Side-chain swaps in a minibinder directed against the sulfurtransferase TusC

The starting design was a 90-residue minibinder that laid its β-strands across a largely helical surface of TusC, a sulfurtransferase from Alphaproteobacteria.

Starting binder: GPLVAFAADGSVAFLLFKESDPIRVKAYMARQLDDGTVRLTLLSRDGRRKVYTAPADNFRVKYDPDRKIVTLRDENGNVVIRVDLNKEFN

Target: MSKHILVLARRDVREAIRVAAGLTIRNNSVDFVFMKEAPLAINGKVENHEMFELAEIKPQSLIPGIPDTTPCQNLGALIAKADRVVSF

A model of the two together, with the target as the first chain:
């Protein structure tokens, strides 16, 4: 059965994105929250944003200004719902 | 430096092609879904998406880099999806 996994991107954003996408391969649901700035590619999108599209992850953010994210309204609710929280 | 595929216990991968690779496919990803299917998603360099789906509960992915063919097999070894990436997004 699938697990609910919360990925928090704090310092190692590239690794957080890679791990989040990889977790969806085995039928887990993943919530992803940017906690700090993300590296942007030359086109102005988050570096490796393709992984969110491929893995069908809709990333959230605690900070403004990260492209193609929605605000994280209630981080505590995401933590409470998650079977596992992984921070990077 | 690109992105690397993962592996797990053997059956799921994704790959991001370098910008210098002469192929229209930018990336692919294979995923097991909870509805009893596997999904192979292709992303083109100009942002188009193509999705292949087949029934399978546990699958393995093999990528042939010389032919640029992605093959997904079910747990019995039957091919459930096979895609020649060079022929995609013509």

All structures and changes in binding described here were predicted by computation, not measured.

Binder Leu3 and Phe14 rested on target Met51, while binder Met29 and Thr41 covered target Leu54. Around this nonpolar patch, binder Lys26 formed a salt bridge with target Glu50, and binder Arg31 and Arg39 did so with target Glu56. A backbone hydrogen bond joined binder Gln32 to target Ile25. Each variant was made by swapping residues in the best binder so far, the incumbent.

1. Swapping arginine 31 to isoleucine and arginine 39 to histidine left predicted affinity far lower. Both arginines had paired with target Glu56, and the variant could not be placed reliably. Isoleucine is uncharged and histidine mostly so, making the loss of charge pairing a likely cause.

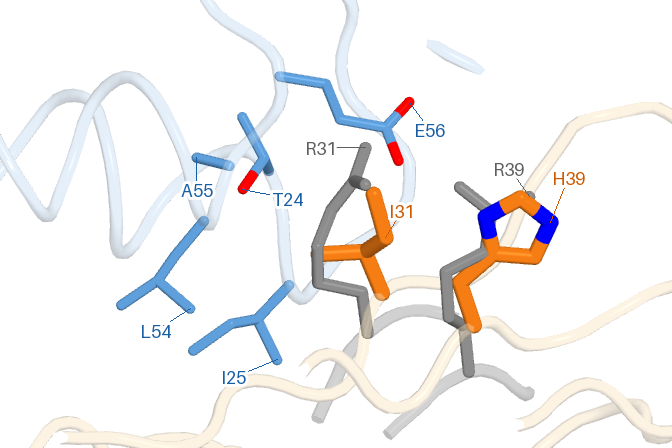
Arginine 31 to isoleucine and arginine 39 to histidine near target Ala55 and Glu56, with old side chains gray, new ones orange and target residues blue. The close-ups each come from a single predicted structure, whose polar contacts are dashed; the description keeps to bonds found in a majority of the models.

2. A binder carrying methionine 29 to arginine and aspartate 34 to serine underperformed the incumbent in predicted binding. Met29 had lain against target Leu54 and Ala55, and the Asp34 backbone had hydrogen-bonded to target Asn27. No dependable complex emerged, perhaps because a charge suited that nonpolar patch poorly.

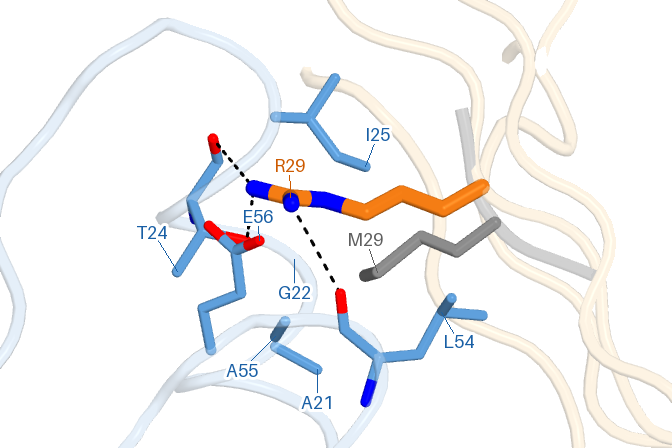
Methionine 29 to arginine among target Ala21, Ile25, Leu54 and Ala55.

3. The variant combining methionine 29 to arginine with leucine 33 to lysine was predicted to be less able to bind. Leu33 had only grazed target Asn27, and the new binding geometry was uncertain. Suspicion fell on Arg29, shared with the previous variant, although it was never tested alone.

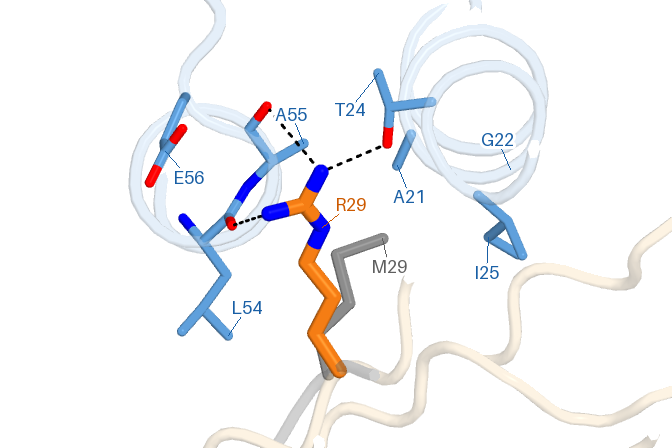
Methionine 29 to arginine, with target Thr24, Leu54, Ala55 and Glu56.

4. Changing leucine 3 to isoleucine, lysine 26 to tyrosine and alanine 30 to threonine lowered computed affinity. Leu3 had contacted target Met51, and Ala30 had brushed target Ile25. Tyrosine could not reproduce the Lys26 salt bridge to target Glu50, but without a trustworthy model this explanation remained tentative.

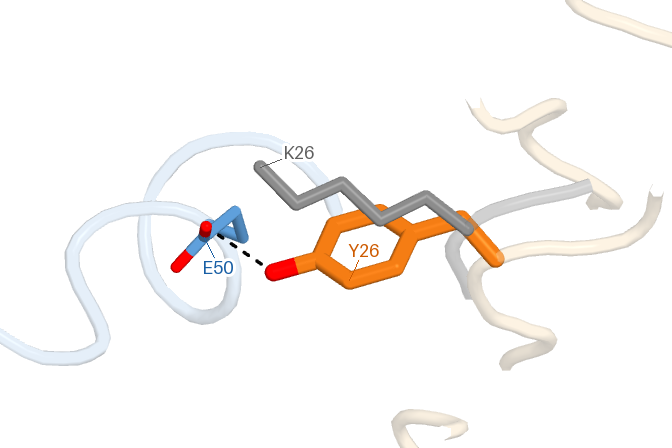
Lysine 26 to tyrosine beside target Glu50.

5. With alanine 5 to threonine and leucine 33 to lysine, the binder outperformed the incumbent in predicted binding and replaced it. Ala5 had made no lasting contact, whereas Thr5 lightly touched target Arg18, Gly22 and Ile25. Lys33 added a third salt bridge to target Glu56. Either swap may have helped, and the gain further implicated Arg29 in variant 3.

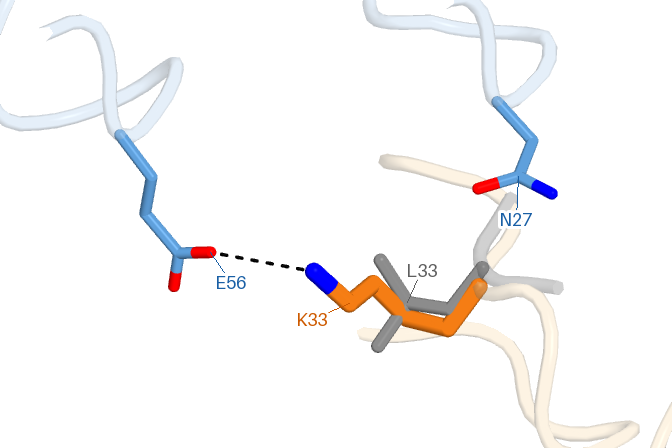
Leucine 33 to lysine near target Asn27 and Glu56.

6. The variant with alanine 7 to isoleucine and methionine 29 to alanine was modelled as better able to bind, and became the incumbent. Ala7 had scarcely reached target Arg26, but Ile7 packed against target Ile25 and Arg26. Position 29 kept target Leu54 while giving up Ala21 and Ala55. Binder Phe14, Leu16 and Arg31 gained contacts with target Ala55, Glu50 and Ile25, respectively, suggesting that the smaller side chain let the sheet settle closer.

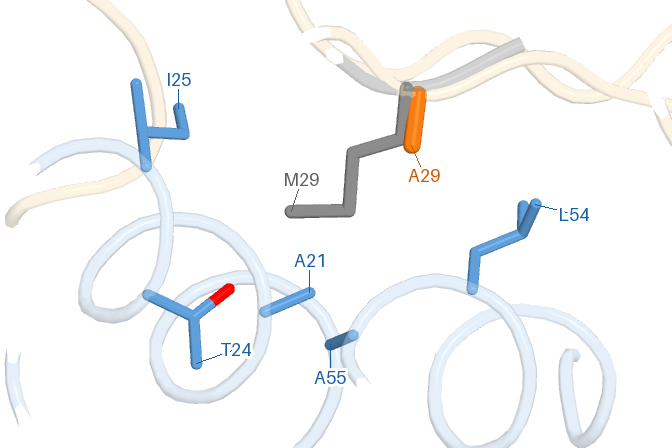
Methionine 29 to alanine facing target Ala21, Leu54 and Ala55.

7. Swapping arginine 31 to serine and phenylalanine 59 to leucine left expected affinity much lower. Arg31 had hydrogen-bonded to target Thr24 and the Ala55 backbone while pairing with Glu56. Phe59 had covered target Ile25 and Arg26. The shorter replacements probably could not span these sites, though no reliable arrangement was obtained.

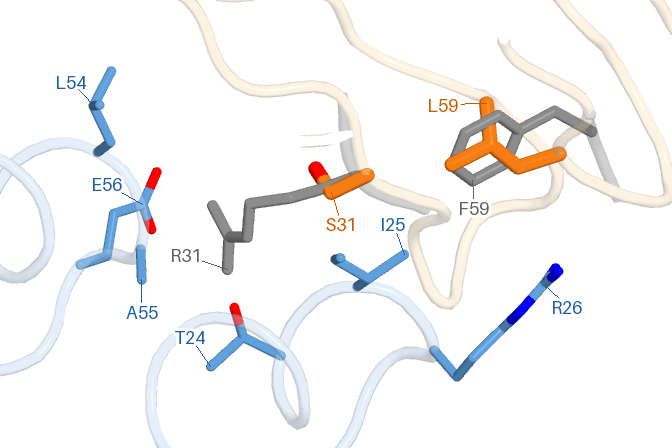
Arginine 31 to serine and phenylalanine 59 to leucine, with target Thr24, Ile25, Arg26 and Glu56.

8. A binder bearing threonine 5 to phenylalanine and isoleucine 7 to tyrosine fell far short of the incumbent in computed binding. Thr5 had rested on target Arg18, and Ile7 on target Ile25 and Arg26. The variant's placement was unresolved, and two aromatic rings may have been too bulky against the target helix.

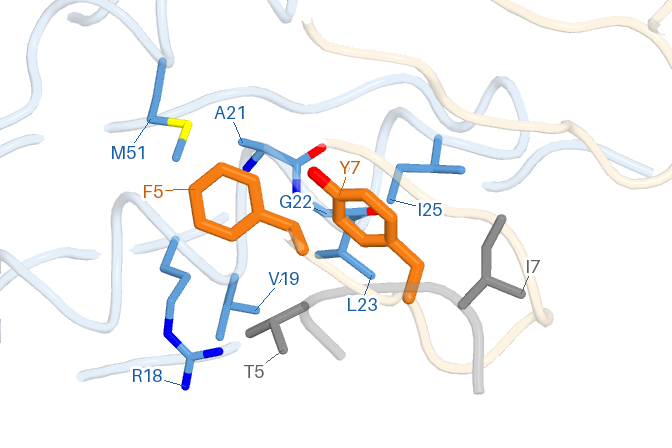
Threonine 5 to phenylalanine and isoleucine 7 to tyrosine, overlaid on the earlier design's pose near target Arg18, Gly22 and Ile25.

9. The threonine 5 to glycine and arginine 31 to asparagine variant was predicted to be far less able to bind. Gly5 lost touch with target Arg18. Asn31 hydrogen-bonded to the backbone of target Thr24 but lacked arginine's packing and salt bridge. Binder Phe14 and Leu43 also lost target Leu54 and Glu53, respectively. This again suggested a need for length and charge at position 31, although glycine may also have loosened its strand.

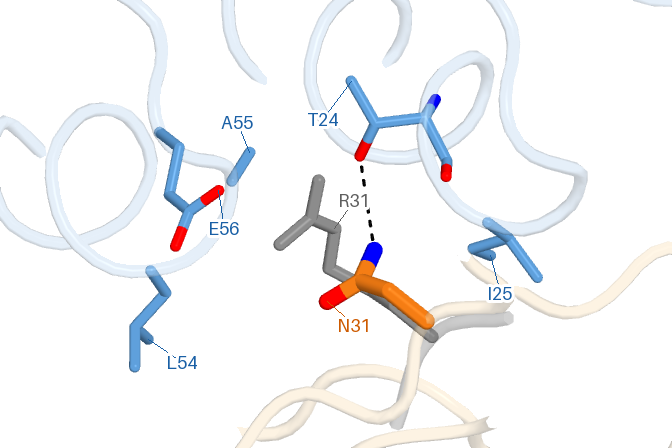
Arginine 31 to asparagine near target Thr24, Ala55 and Glu56.

10. Changing leucine 16 to tyrosine and lysine 33 to histidine reduced modelled affinity. Leu16 had contacted target Asn48, Glu50 and Met51, whereas Tyr16 kept only Glu50, adding a hydrogen bond to it. His33 merely skimmed target Asn27, forfeiting the salt bridge to target Glu56. The new hydrogen bond apparently did not repay these losses.

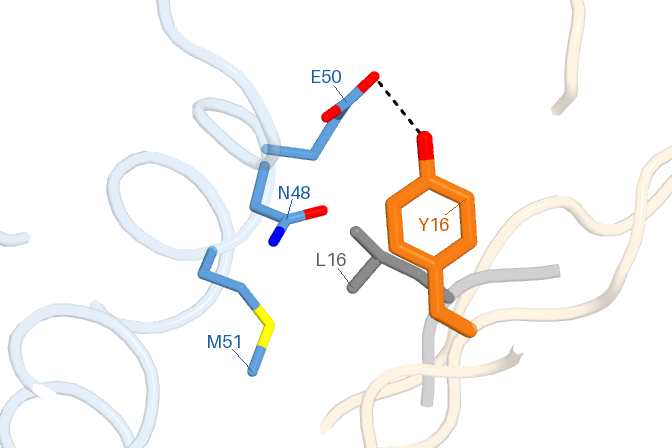
Leucine 16 to tyrosine beside target Asn48, Glu50 and Met51.

11. Carrying leucine 3 to tyrosine and tyrosine 28 to phenylalanine, the binder surpassed the incumbent in predicted binding, and both swaps were kept. Leu3 by then had no persistent contact. Tyr3 packed against target Arg18, Asn48 and Met51 and hydrogen-bonded to the target backbone at Arg14 and Arg18, as suits a ring tipped with a hydroxyl. Position 28 only grazed target Leu54 in either form, so Tyr3 was the likelier contributor.

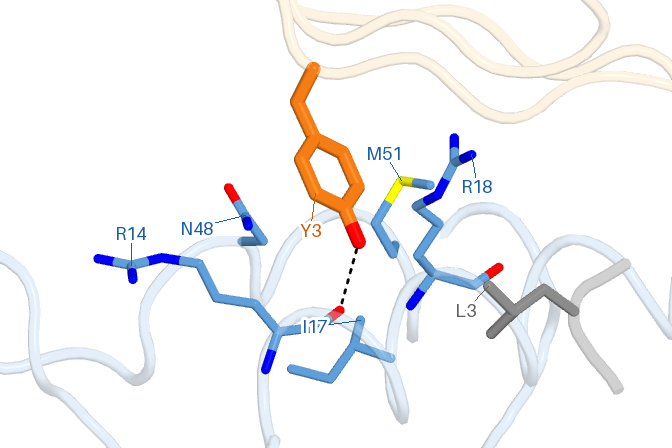
Leucine 3 to tyrosine near target Arg14, Arg18, Asn48 and Met51, with the old binder overlaid on the new pose.

12. The variant with lysine 18 to glutamate, leucine 43 to methionine and lysine 62 to arginine was expected to bind better, and became the incumbent. Flexible Met43 retained leucine's contacts with target Glu53 and Leu54 and also reached Glu50. Binder Tyr3 and Thr5 gained packing against target Arg14 and Gly22, respectively. Binder positions 18 and 62 made no stable contact before or after, so contacts could not explain any part they played.

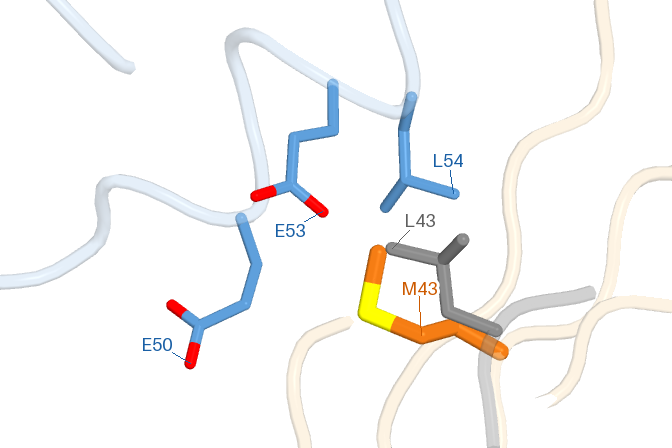
Leucine 43 to methionine against target Glu50, Glu53 and Leu54.

13. Swapping phenylalanine 14 to tyrosine, arginine 39 to asparagine and phenylalanine 59 to glutamine left predicted affinity far lower. Phe14 had nestled among target Ala21, Ile25, Met51, Leu54 and Ala55, where burying a hydroxyl could be costly. The other swaps removed a charge facing target Glu56 and a ring covering target Ile25 and Arg26. No credible complex resulted, and the effects could not be separated.

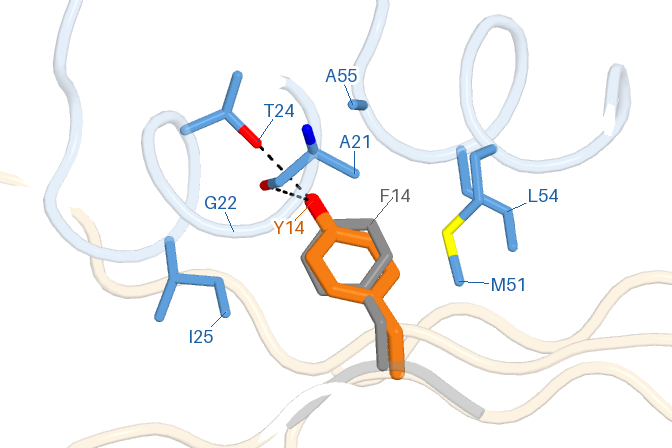
Phenylalanine 14 to tyrosine among target Ala21, Ile25, Met51, Leu54 and Ala55.

14. A binder with tyrosine 3 to leucine and arginine 39 to glutamine trailed the incumbent in computed binding. Neither new residue engaged the target steadily. The tyrosine's packing and hydrogen bonds disappeared, along with the Arg39 salt bridge to target Glu56 and a hydrogen bond from binder Thr5 to the backbone of target Arg18. Either swap could have accounted for the decline.

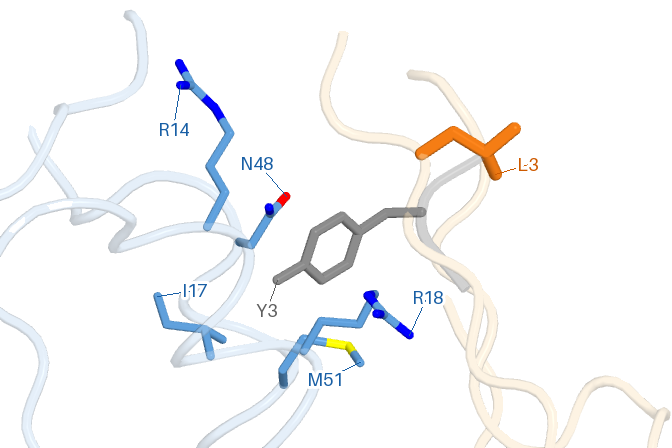
Tyrosine 3 to leucine near target Arg14, Arg18, Asn48 and Met51.

15. The variant combining leucine 16 to histidine, arginine 31 to proline and asparagine 58 to serine was modelled as far less able to bind. Leu16 had lain against target Asn48 and Glu50, and Asn58 had hydrogen-bonded to target Arg26. Proline removed another partner of target Glu56 and may have distorted the strand beside binder Gln32, though the structure was too uncertain to confirm this.

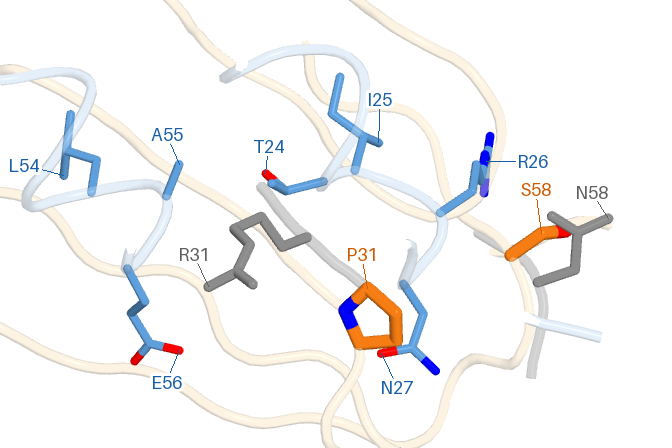
Arginine 31 to proline and asparagine 58 to serine, overlaid on the earlier design's pose near target Thr24, Arg26 and Glu56.

16. Changing arginine 49 to histidine and phenylalanine 59 to lysine sharply lowered predicted affinity. His49 hardly reached target Glu53, with which arginine had formed a salt bridge. Lys59 lost the packing against target Ile25 and Arg26 and the backbone hydrogen bond to the latter, whose like charge may have repelled it. Binder Tyr3 and Thr5 also lost hydrogen bonds, and new packing by binder Leu16, Ala27 and Arg31 evidently did not compensate.

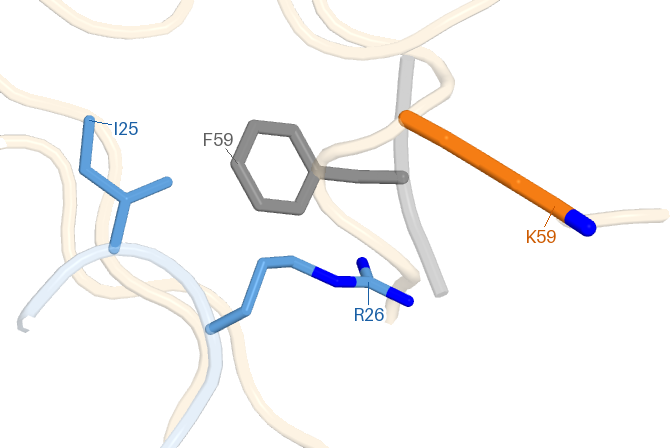
Phenylalanine 59 to lysine beside target Ile25 and Arg26.

The best design overall was variant 12, which accumulated the swaps of variants 5, 6, 11 and 12. It was predicted to bind far better than the starting design, with a confidently modelled interface.

Final binder: GPYVTFIADGSVAFLLFEESDPIRVKAFAARQKDDGTVRLTLMSRDGRRKVYTAPADNFRVRYDPDRKIVTLRDENGNVVIRVDLNKEFN

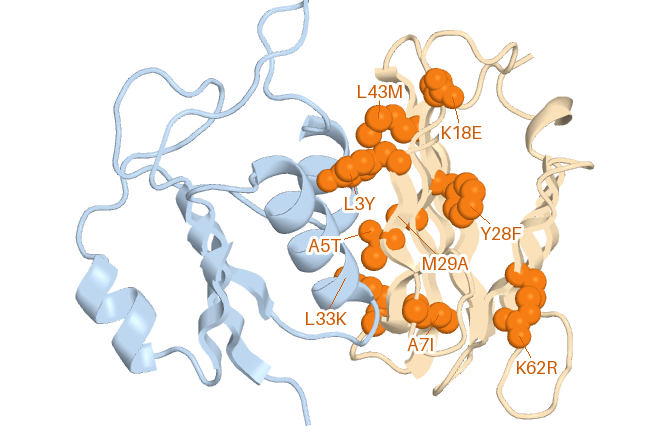
The whole final complex, with the target pale blue, the binder pale orange and side chains that differ from the start as orange spheres.

The predictions favored a nonpolar center on the binder, with Phe14 between the target helices, a small Ala29 over target Leu54, Met43 alongside, and Ile7 and Phe59 against target Ile25. Around it they favored positive side chains facing the target's glutamates: Arg31, Lys33 and Arg39 at Glu56, Lys26 at Glu50, and Arg49 at Glu53. Hydroxyl-bearing Tyr3 and Thr5 on the binder supplied hydrogen bonds to the target backbone.

Because swaps always came in groups, preferences at single positions remained inferences. Within that limit, the predictions argued against removing the binder's salt bridges, particularly that of Arg31, placing arginine at position 29, crowding positions 5 and 7 with aromatic rings, or making positions 14 and 59 more polar.